The binder covered a patch of a bacterial YbjN domain-containing protein where a loop rich in arginine ran alongside the end of a helix, with a glutamate and a serine nearby. The starting design was a minibinder of 67 residues.

The target sequence was: MRRSFATFALFLAIAAIPAIGQENSTPNPLQVVSSLNDNQIREIITSAKIPGQKITIREEQDAEGLTAFYVYDGESILLALYQYTDQPAGQVTSLGLNVGNRIARGADLRKINDWNARTRYVKAYVDSEGDAMLSTDLLLSPGVTRLSIQEWIRMFAKFSGEFTDFLKK

The starting binder sequence was: MSLKEEKVEVIAFKEDVEDGVVRFKDQGGEIQEIEISPEQIQEPALVKAEYDPETGKYKVLEVINSN

Predicted structure:
């Protein structure tokens, strides 16, 4: 008679779940993605909270019909985001970020090497026009969190400014 | 024929100023000129400029020197 179990306590934990669903109007930052469409990319860029005075996005189609996203602070470009497909599979499986710096005398390869020797996560190079390029890429497969992509974009925007400052030294 | 870039940003050194201009290669590979004096560049600077159709050259909007 003393062994009355209050089994009722096991059901109380379930009732707390429903209240969180109303705040899902914004995408979950821990959502894992392995591919993206243009609307998802646009939303990720705008929600990345890239530092600047007036962040805007321009979109253009590349030669393969994929959208390139150009991010500006005012009239200065911070980065371009490109989409890549693996072979003719047609799915976007990786993203690339780049930015170019035009230098009147042309970029100095030794200076570019010095940047690369001291900097992680991004690479610098000189293109065929002599411009100093900064780039990075991100493989989406087998999956990355939405938050990781936002941090990656924000990181590159910061390096974009630091690279320009470095080239002026 | 490519359209003229209305606004450009070019990293320039004081020594790049010759005869009152800094020269740069545009996206089409053509040499363009920014009217600027060497006194405006104390150390390598980012020169922001806008195309002036009356002169056929770029005029300086802002010169950003390193701190």
């Amino acid at each position: 008679m003393r062994r009355s179990f209050a089994t009722f306590a096991l059901f109380l934990a379930i009732a707390a779940i429903p209240a969180i669903g109303q705040e899902n109007s914004t995408p979950n930052p821990l959502q894992v993605v392995s591919s993206l469409n243009d609307n998802q990319i646009r939303e990720i860029i705008t929600s990345a909270k890239i530092p600047g005075q007036k962040i805007t996005i321009r979109e253009e189609q590349d030669a393969e019909g994929l959208t390139a996203f150009y991010v500006y602070d005012g009239e200065s470009i911070l980065l371009a985001l490109y989409q890549y497909t693996d072979q003719p599979a047609g799915q976007v499986t990786s993203l690339g970020l780049n930015v170019g710096n035009r230098i009147a005398r042309g970029a100095d390869l030794r200076k570019i090497n010095d940047w690369n020797a001291r900097t992680r996560y991004v690479k610098a190079y000189v293109d065929s026009e002599g411009d100093a390029m900064l780039s990075t890429d991100l493989l989406l497969s087998p999956g990355v969190t939405r938050l990781s992509i936002q941090e990656w974009i924000r990181m590159f925007a910061k390096f974009s400014g630091e690279f320009t400052d470095f080239l002026k030294k | 024929m490519s359209l003229k870039e209305e606004k450009v940003e070019v990293i320039a050194f004081k020594e790049d100023v010759e005869d009152g201009v800094v020269r740069f290669k545009d996206q089409g590979g053509e040499i363009q000129e920014i009217e600027i004096s060497p006194e405006q560049i104390q150390e390598p600077a980012l020169v922001k400029a806008e195309y002036d159709p009356e002169t056929g050259k770029y005029k300086v909007l802002e010169v950003i020197n390193s701190n």

The binder's first strand lay against the target loop from R102 to R105, with binder I11 forming backbone hydrogen bonds to R102 and A104. Binder E5 made a salt bridge with target R102, as did binder E15 and D16 with R105, while the fourth strand reached target S76 and K168. All structures and binding effects described here were computed, and none was measured. Each variant was made by changing binder residues in the incumbent, the best design up to that point.

The binder bearing I to T at position 11, E to P at position 15 and S to P at position 66 was predicted to engage the target less tightly than the starting design. T11 kept the backbone hydrogen bonds and the contact with target I103, but no longer packed against N101, L167 or K168. P15 could not form the salt bridge to R105. Either loss might have contributed, and the starting design remained the incumbent.

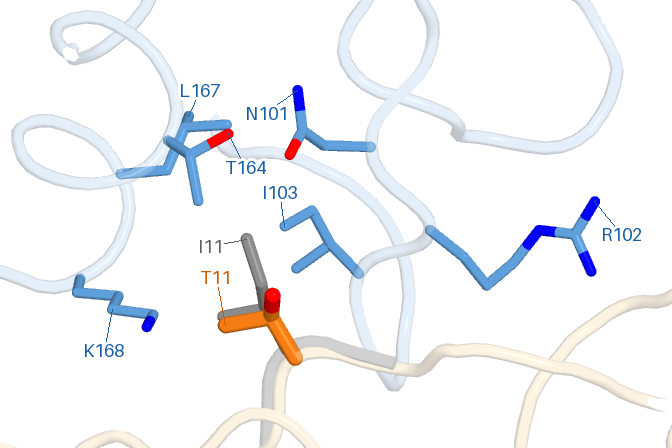
I to T at position 11 is shown with the old side chain gray, the new one orange and target residues, including I103, L167 and K168, blue. In every panel, a dashed line is a polar contact in that particular model; the text goes by what most predictions agree on, which may be fewer bonds.

With R to K at position 23, I to L at position 41 and K to R at position 48, the predicted affinity came out ahead. On the fourth strand, K48 had hydrogen-bonded to target S76, whereas R48 lay against E75, a plausible neighbour for a positive side chain. Position 23 still only grazed A104, and position 41 had no lasting contact. No single change could be credited, and all three were carried forward.

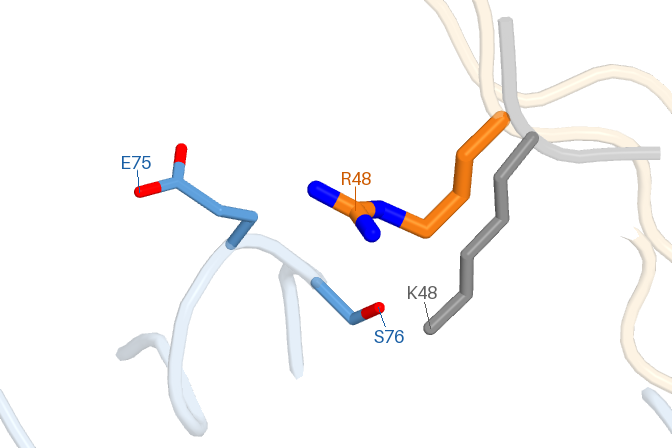
K to R at position 48 is shown beside target E75 and S76.

Changing V to W at position 10, K to D at position 25, A to W at position 45 and R to H at position 48 rendered the binder far less potent in predicted binding. No reliable placement on the target emerged. V10 had fitted against target R102, I103 and A104, so tryptophan may have been too bulky there, although the other changes could also have been responsible.

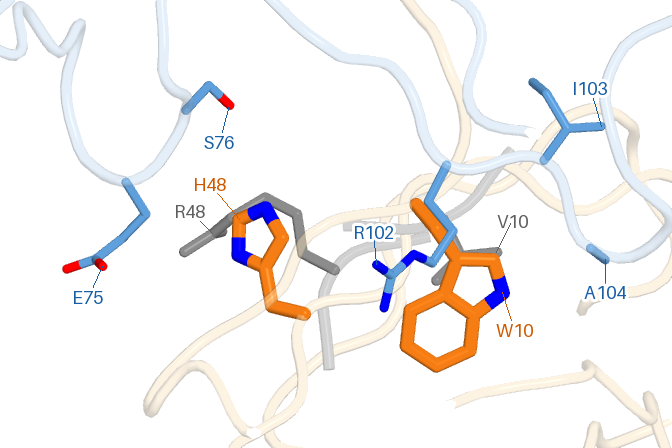
V to W at position 10 and R to H at position 48 are shown with target E75, S76 and R102 to A104.

The variant with E to D at position 5, F to M at position 13 and R to N at position 48 was modelled as engaging the target far less tightly than the incumbent. The shorter D5 lost the salt bridge to target R102. M13 retained phenylalanine's contact with R105 but not with K168, and N48 left E75 and merely brushed S76. The bridge from binder E15 to R105 also disappeared, suggesting a weakened hold on both arginines.

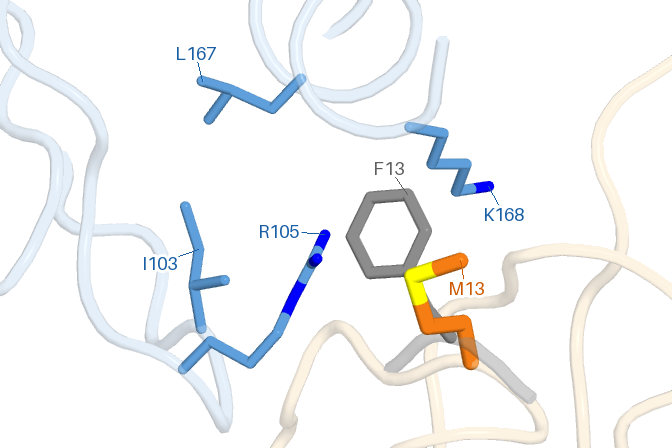
F to M at position 13 is shown among target I103, R105, L167 and K168.

For F to V at position 13 with R to V at position 48, the computed affinity fell far behind the incumbent's. Neither valine kept a steady contact with the target, and binder E15 again lost its bridge to R105. A small branched side chain probably could not span the gap between target R105 and K168 as the aromatic ring had.

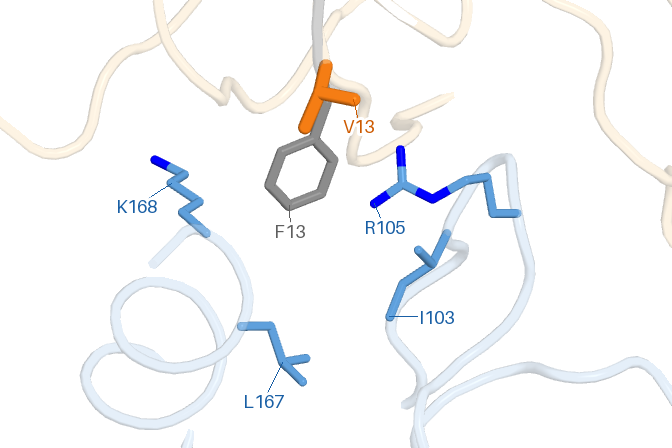
F to V at position 13 is shown with target I103, R105, L167 and K168.

Together, S to K at position 2, E to L at position 5 and I to F at position 11 were predicted to make the binder much less potent at binding. The complex could not be modelled with confidence. Leucine removed the charge that had paired with target R102, and phenylalanine may have crowded the space that I11 had occupied among N101, I103 and L167.

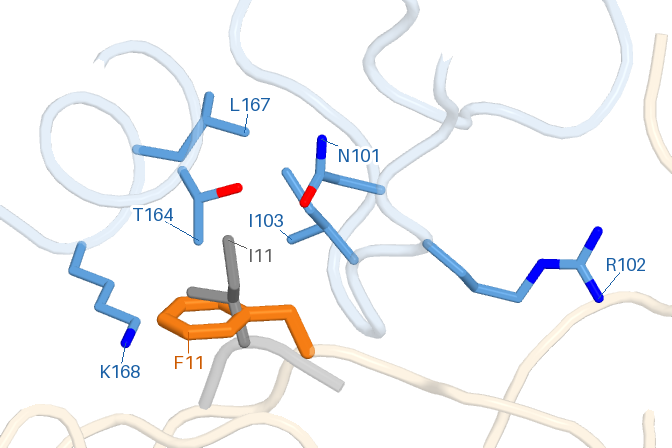
I to F at position 11 is shown near target N101, I103 and L167.

A binder carrying V to Y at position 8 and E to V at position 15 was expected to hold the target far less tightly, and its position on the target was uncertain. V8 had only skimmed target R102, while E15 had formed a salt bridge with R105. Added bulk on the first strand and the missing charge were both possible causes.

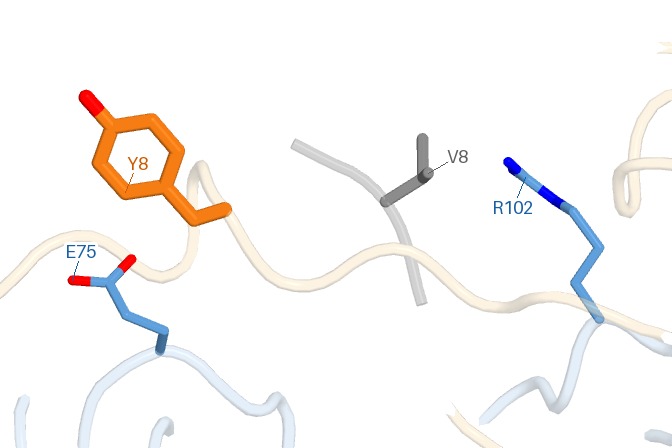
V to Y at position 8 is shown near target E75 and R102, with the variant laid onto the earlier design's pose.

The variant combining E to K at position 5, D to N at position 16, A to K at position 45 and R to S at position 48 came out far behind in predicted affinity. The salt bridges from binder positions 5, 15 and 16 all vanished, F13 withdrew from target R105, and S48 did not reach E75. New contacts, including a hydrogen bond from K45 to the backbone of target K168, apparently could not compensate for losing acidic partners at a basic loop.

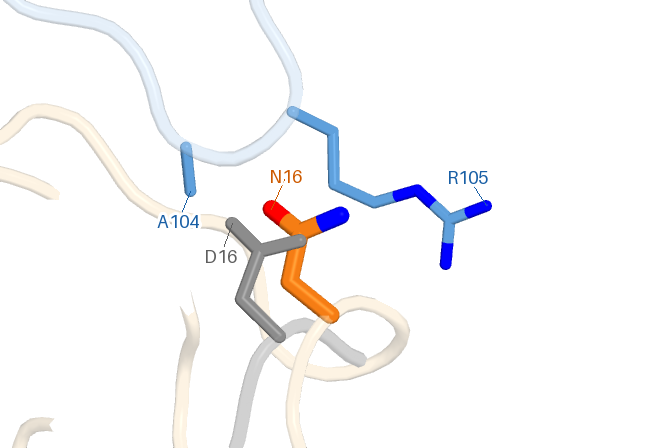
D to N at position 16 is shown beside target A104 and R105.

Changing E to Q at position 9, F to H at position 24, L to Y at position 46 and S to F at position 66 left the binder far less potent in computed binding. Q9 lost the hydrogen bond to target S76. Yet H24 gained one to R102, Y46 bonded to N101 and T164, and F66 rested against T164 and K168. The contacts did not explain so large a decline, a reminder that added contacts need not improve a design.

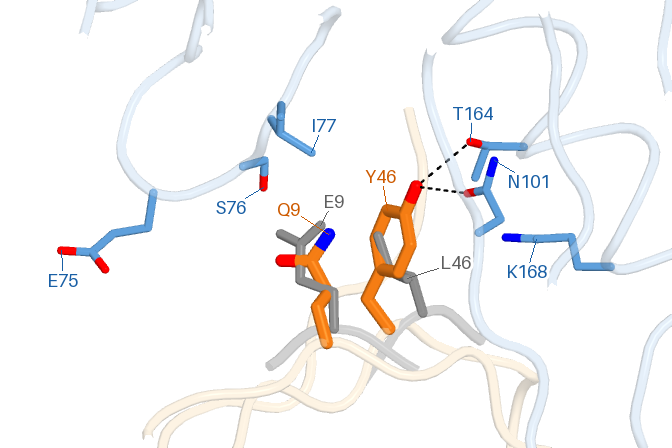
E to Q at position 9 and L to Y at position 46 are shown with target residues including S76, N101 and T164.

The binder bearing I to F at position 11, D to E at position 26, P to E at position 44 and R to S at position 48 was predicted to engage the target far less tightly. As with the earlier F11 variant, no dependable bound arrangement was found. The repetition suggested that the ring fitted poorly, although the residues that had packed against target K168 and E75, P44 and R48, were also replaced.

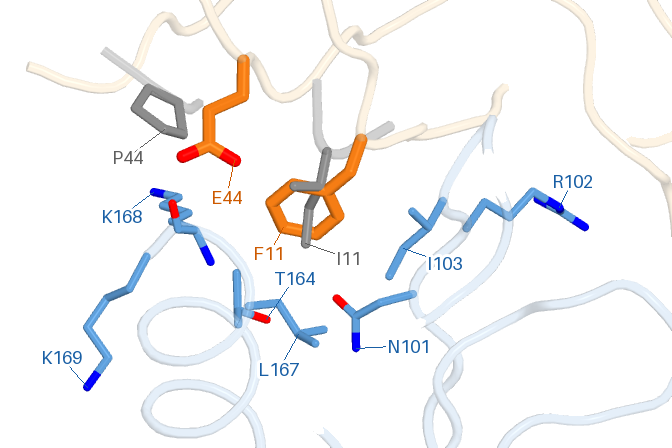
I to F at position 11 and P to E at position 44 are shown near target I103, L167 and K168.

With E to K at position 9, D to Y at position 16 and R to K at position 48, the modelled affinity trailed the incumbent's by a wide margin. There was no trustworthy model of the new contacts. E9 had hydrogen-bonded to target S76 and D16 had paired with R105, so removing both acids may have made the binder a poorer electrostatic match for the site.

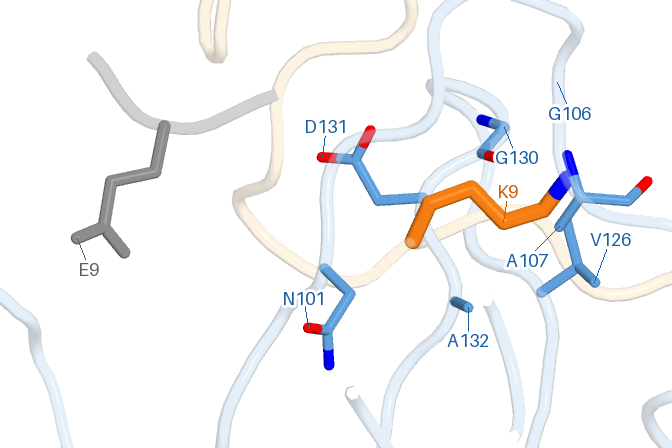
E to K at position 9 is shown with target residues including N101, V126 and D131, with the variant laid onto the earlier design's pose.

The changes R to A at position 48 and S to N at position 66 rendered the binder about equally potent in predicted binding. A48 gave up the contact with target E75, N66 grazed D165 and K168 as serine had, and binder I11 regained contact with K168. The arginine therefore seemed dispensable, making its loss an unlikely sole cause of the earlier large declines. The incumbent was kept.

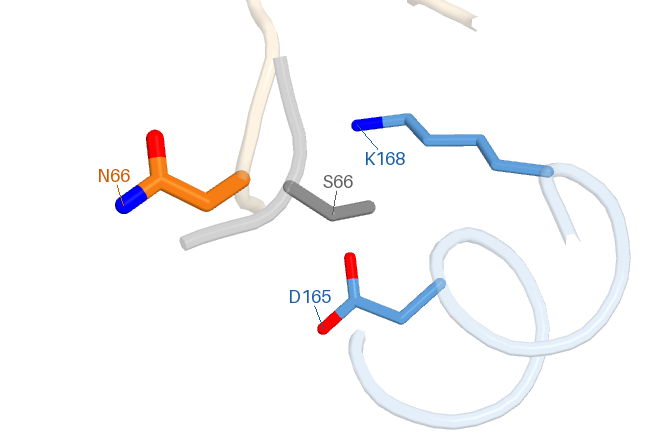
S to N at position 66 is shown beside target D165 and K168.

The variant with L to Q at position 46 and N to D at position 65 was computed to engage the target more tightly than the incumbent. L46 had hardly reached target K168, whereas Q46 packed against T164 and K168 and hydrogen-bonded to the latter. D65 only skimmed K168, though its charge may have suited the lysine. Binder K7 lost its bridge to E75, and E9 its packing against S76. Both changes entered the new incumbent.

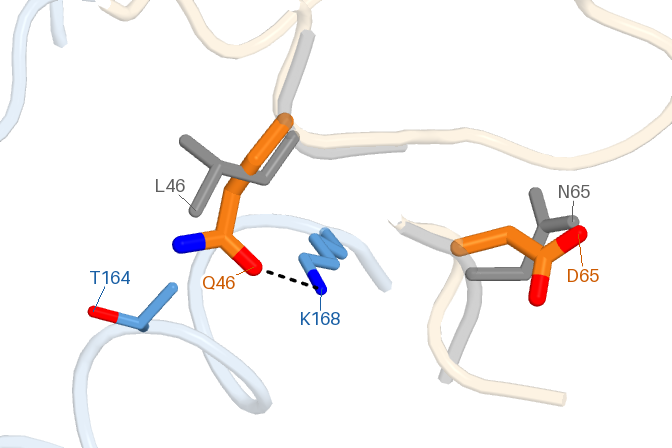
L to Q at position 46 and N to D at position 65 are shown with target T164 and K168.

For L to E at position 3, E to Q at position 9, P to S at position 44 and V to I at position 63, the predicted affinity came out ahead. Q9 kept the hydrogen bond to target S76, and positions 3 and 63 stayed clear of the interface. S44 preserved proline's packing against K168 and added a hydrogen bond to its backbone, which proline could not donate. Binder I11 and D65 also gained contacts with K168, although Q46 lost its hydrogen bond there. F24 moved from target R102 to A104, which D16 left. A closer fit around K168 may have helped, and all four changes were retained.

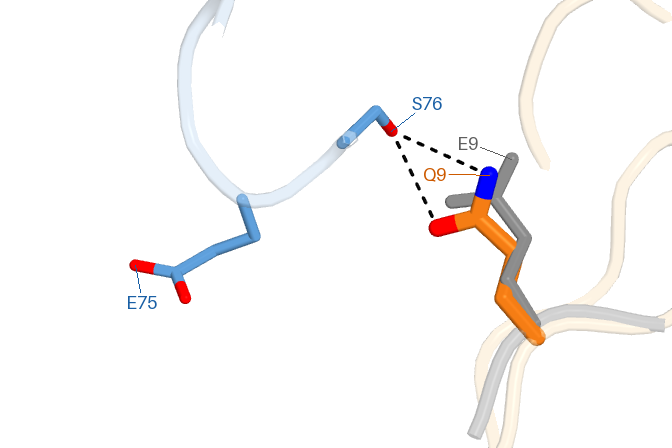
E to Q at position 9 is shown beside target E75 and S76.

Changing Q to K at position 9 and F to S at position 13 was predicted to render the binder far less potent at binding. K9 still hydrogen-bonded to target S76, but S13 lost the ring's packing against R105 and K168. The bridge from binder E15 to R105 went too, as did contacts made by F24 and R48. Removal of the phenylalanine was the likelier cause, though it was not tested alone.

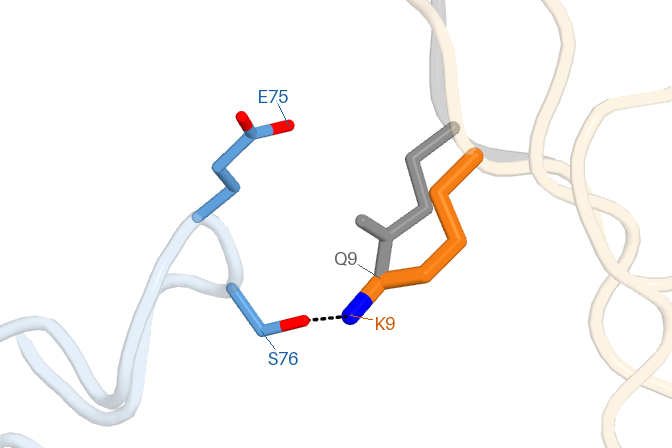
Q to K at position 9 is shown with target E75 and S76.

The binder carrying K to N at position 7, Q to E at position 9 and T to K at position 55 was expected to engage the target less tightly. Positions 7 and 55 had no stable contact before or after, and E9 kept the bond to target S76. Elsewhere, binder F24 left A104, and binder D65 approached the similarly charged target D165. Repulsion might have contributed, but contacts at the changed positions offered no explanation.

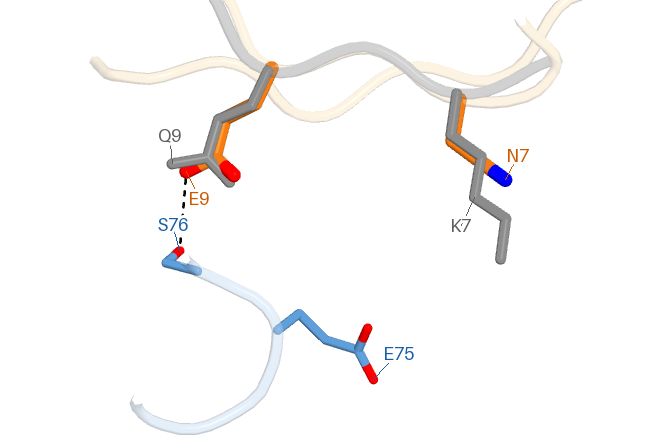
Q to E at position 9 and K to N at position 7 are shown near target E75 and S76.

With F to S at position 13, E to D at position 43 and A to S at position 45, the computed affinity came out far behind. None of the new residues touched the target steadily. The binder shifted, losing the links from E15 to target R105, F24 to A104 and D65 to K168. Of the replaced residues only F13 had made substantial contact, which again implicated the missing ring.

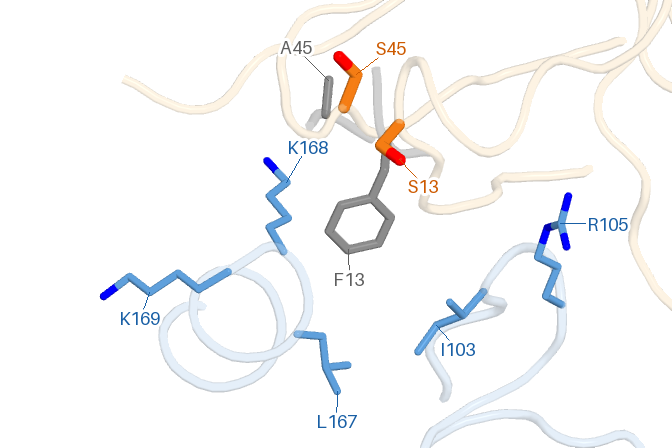
F to S at position 13 and A to S at position 45 are shown near target R105, L167 and K168.

The pair E to D at position 5 and F to D at position 24 made the binder much less potent in modelled binding. D5 lost the salt bridge to target R102, and D24 formed one in place of phenylalanine's packing against A104. The binder moved, bringing K25 against A104 and R105. Pairing the same arginine from another position apparently did not substitute for the original arrangement.

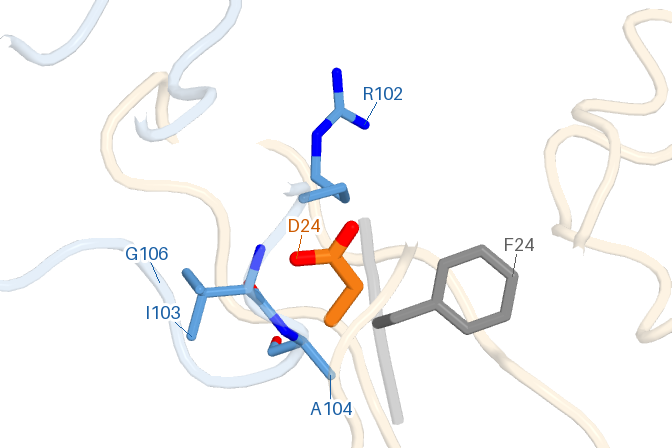
F to D at position 24 is shown with target R102, I103, A104 and G106.

The variant bearing V to S at position 10, I to L at position 11 and R to V at position 48 was predicted to engage the target far less tightly. S10 hydrogen-bonded to the backbone of target R102 but gave up packing against I103 and A104. L11 kept isoleucine's packing partners yet lost the backbone bond to A104, while V48 lay against E75 and S76. Binder Q9 switched partners, and F24 and D65 lost contacts. The first strand seemed to have loosened its pairing with the target loop.

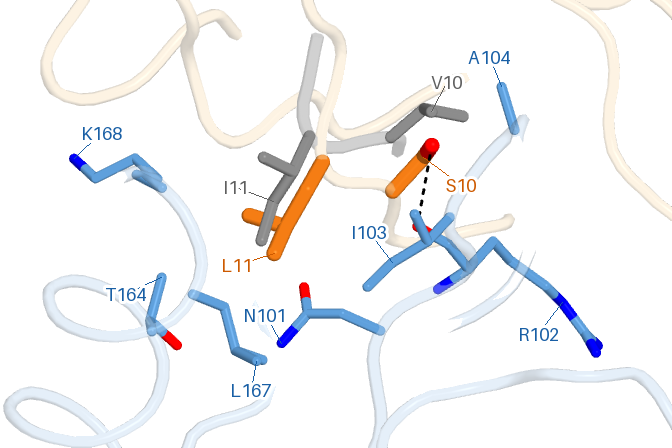
I to L at position 11 and V to S at position 10 are shown with target residues including N101 to A104 and L167.

The best design overall was the remaining incumbent, carrying E3, Q9, K23, L41, S44, Q46, R48, I63 and D65. Its predicted binding was far better than that of the starting design, and its interface was modelled with confidence.

Its sequence was: MSEKEEKVQVIAFKEDVEDGVVKFKDQGGEIQEIEISPEQLQESAQVRAEYDPETGKYKVLEIIDSN

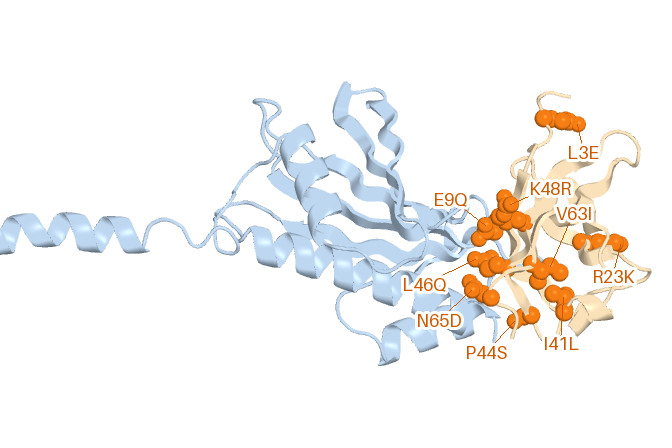
The whole final complex is shown with the target pale blue, the binder pale orange and the side chains that differ from the start as orange spheres.

Because changes always came in groups, the preferences of individual positions remained inferences. The predictions favored a first strand paired with the backbone of target R102 and A104, with a compact hydrophobic valine at binder position 10, isoleucine at 11 and phenylalanine at 13. Around that core they favored acids facing the target's arginines, with the reach of glutamate at position 5 for R102 and with E15 and D16 for R105, and they favored keeping phenylalanine at 24. Near target T164 and K168, the preferred designs carried the polar residues S44, Q46 and D65. Glutamine at position 9 supplied a hydrogen bond to S76, though its benefit was uncertain, and position 48 appeared more forgiving. The predictions disfavored bulky rings at positions 8, 10 and 11, small polar residues in the hydrophobic core, removal of the ring at 13, and shortening, neutralizing or reversing the acids that met the arginine loop.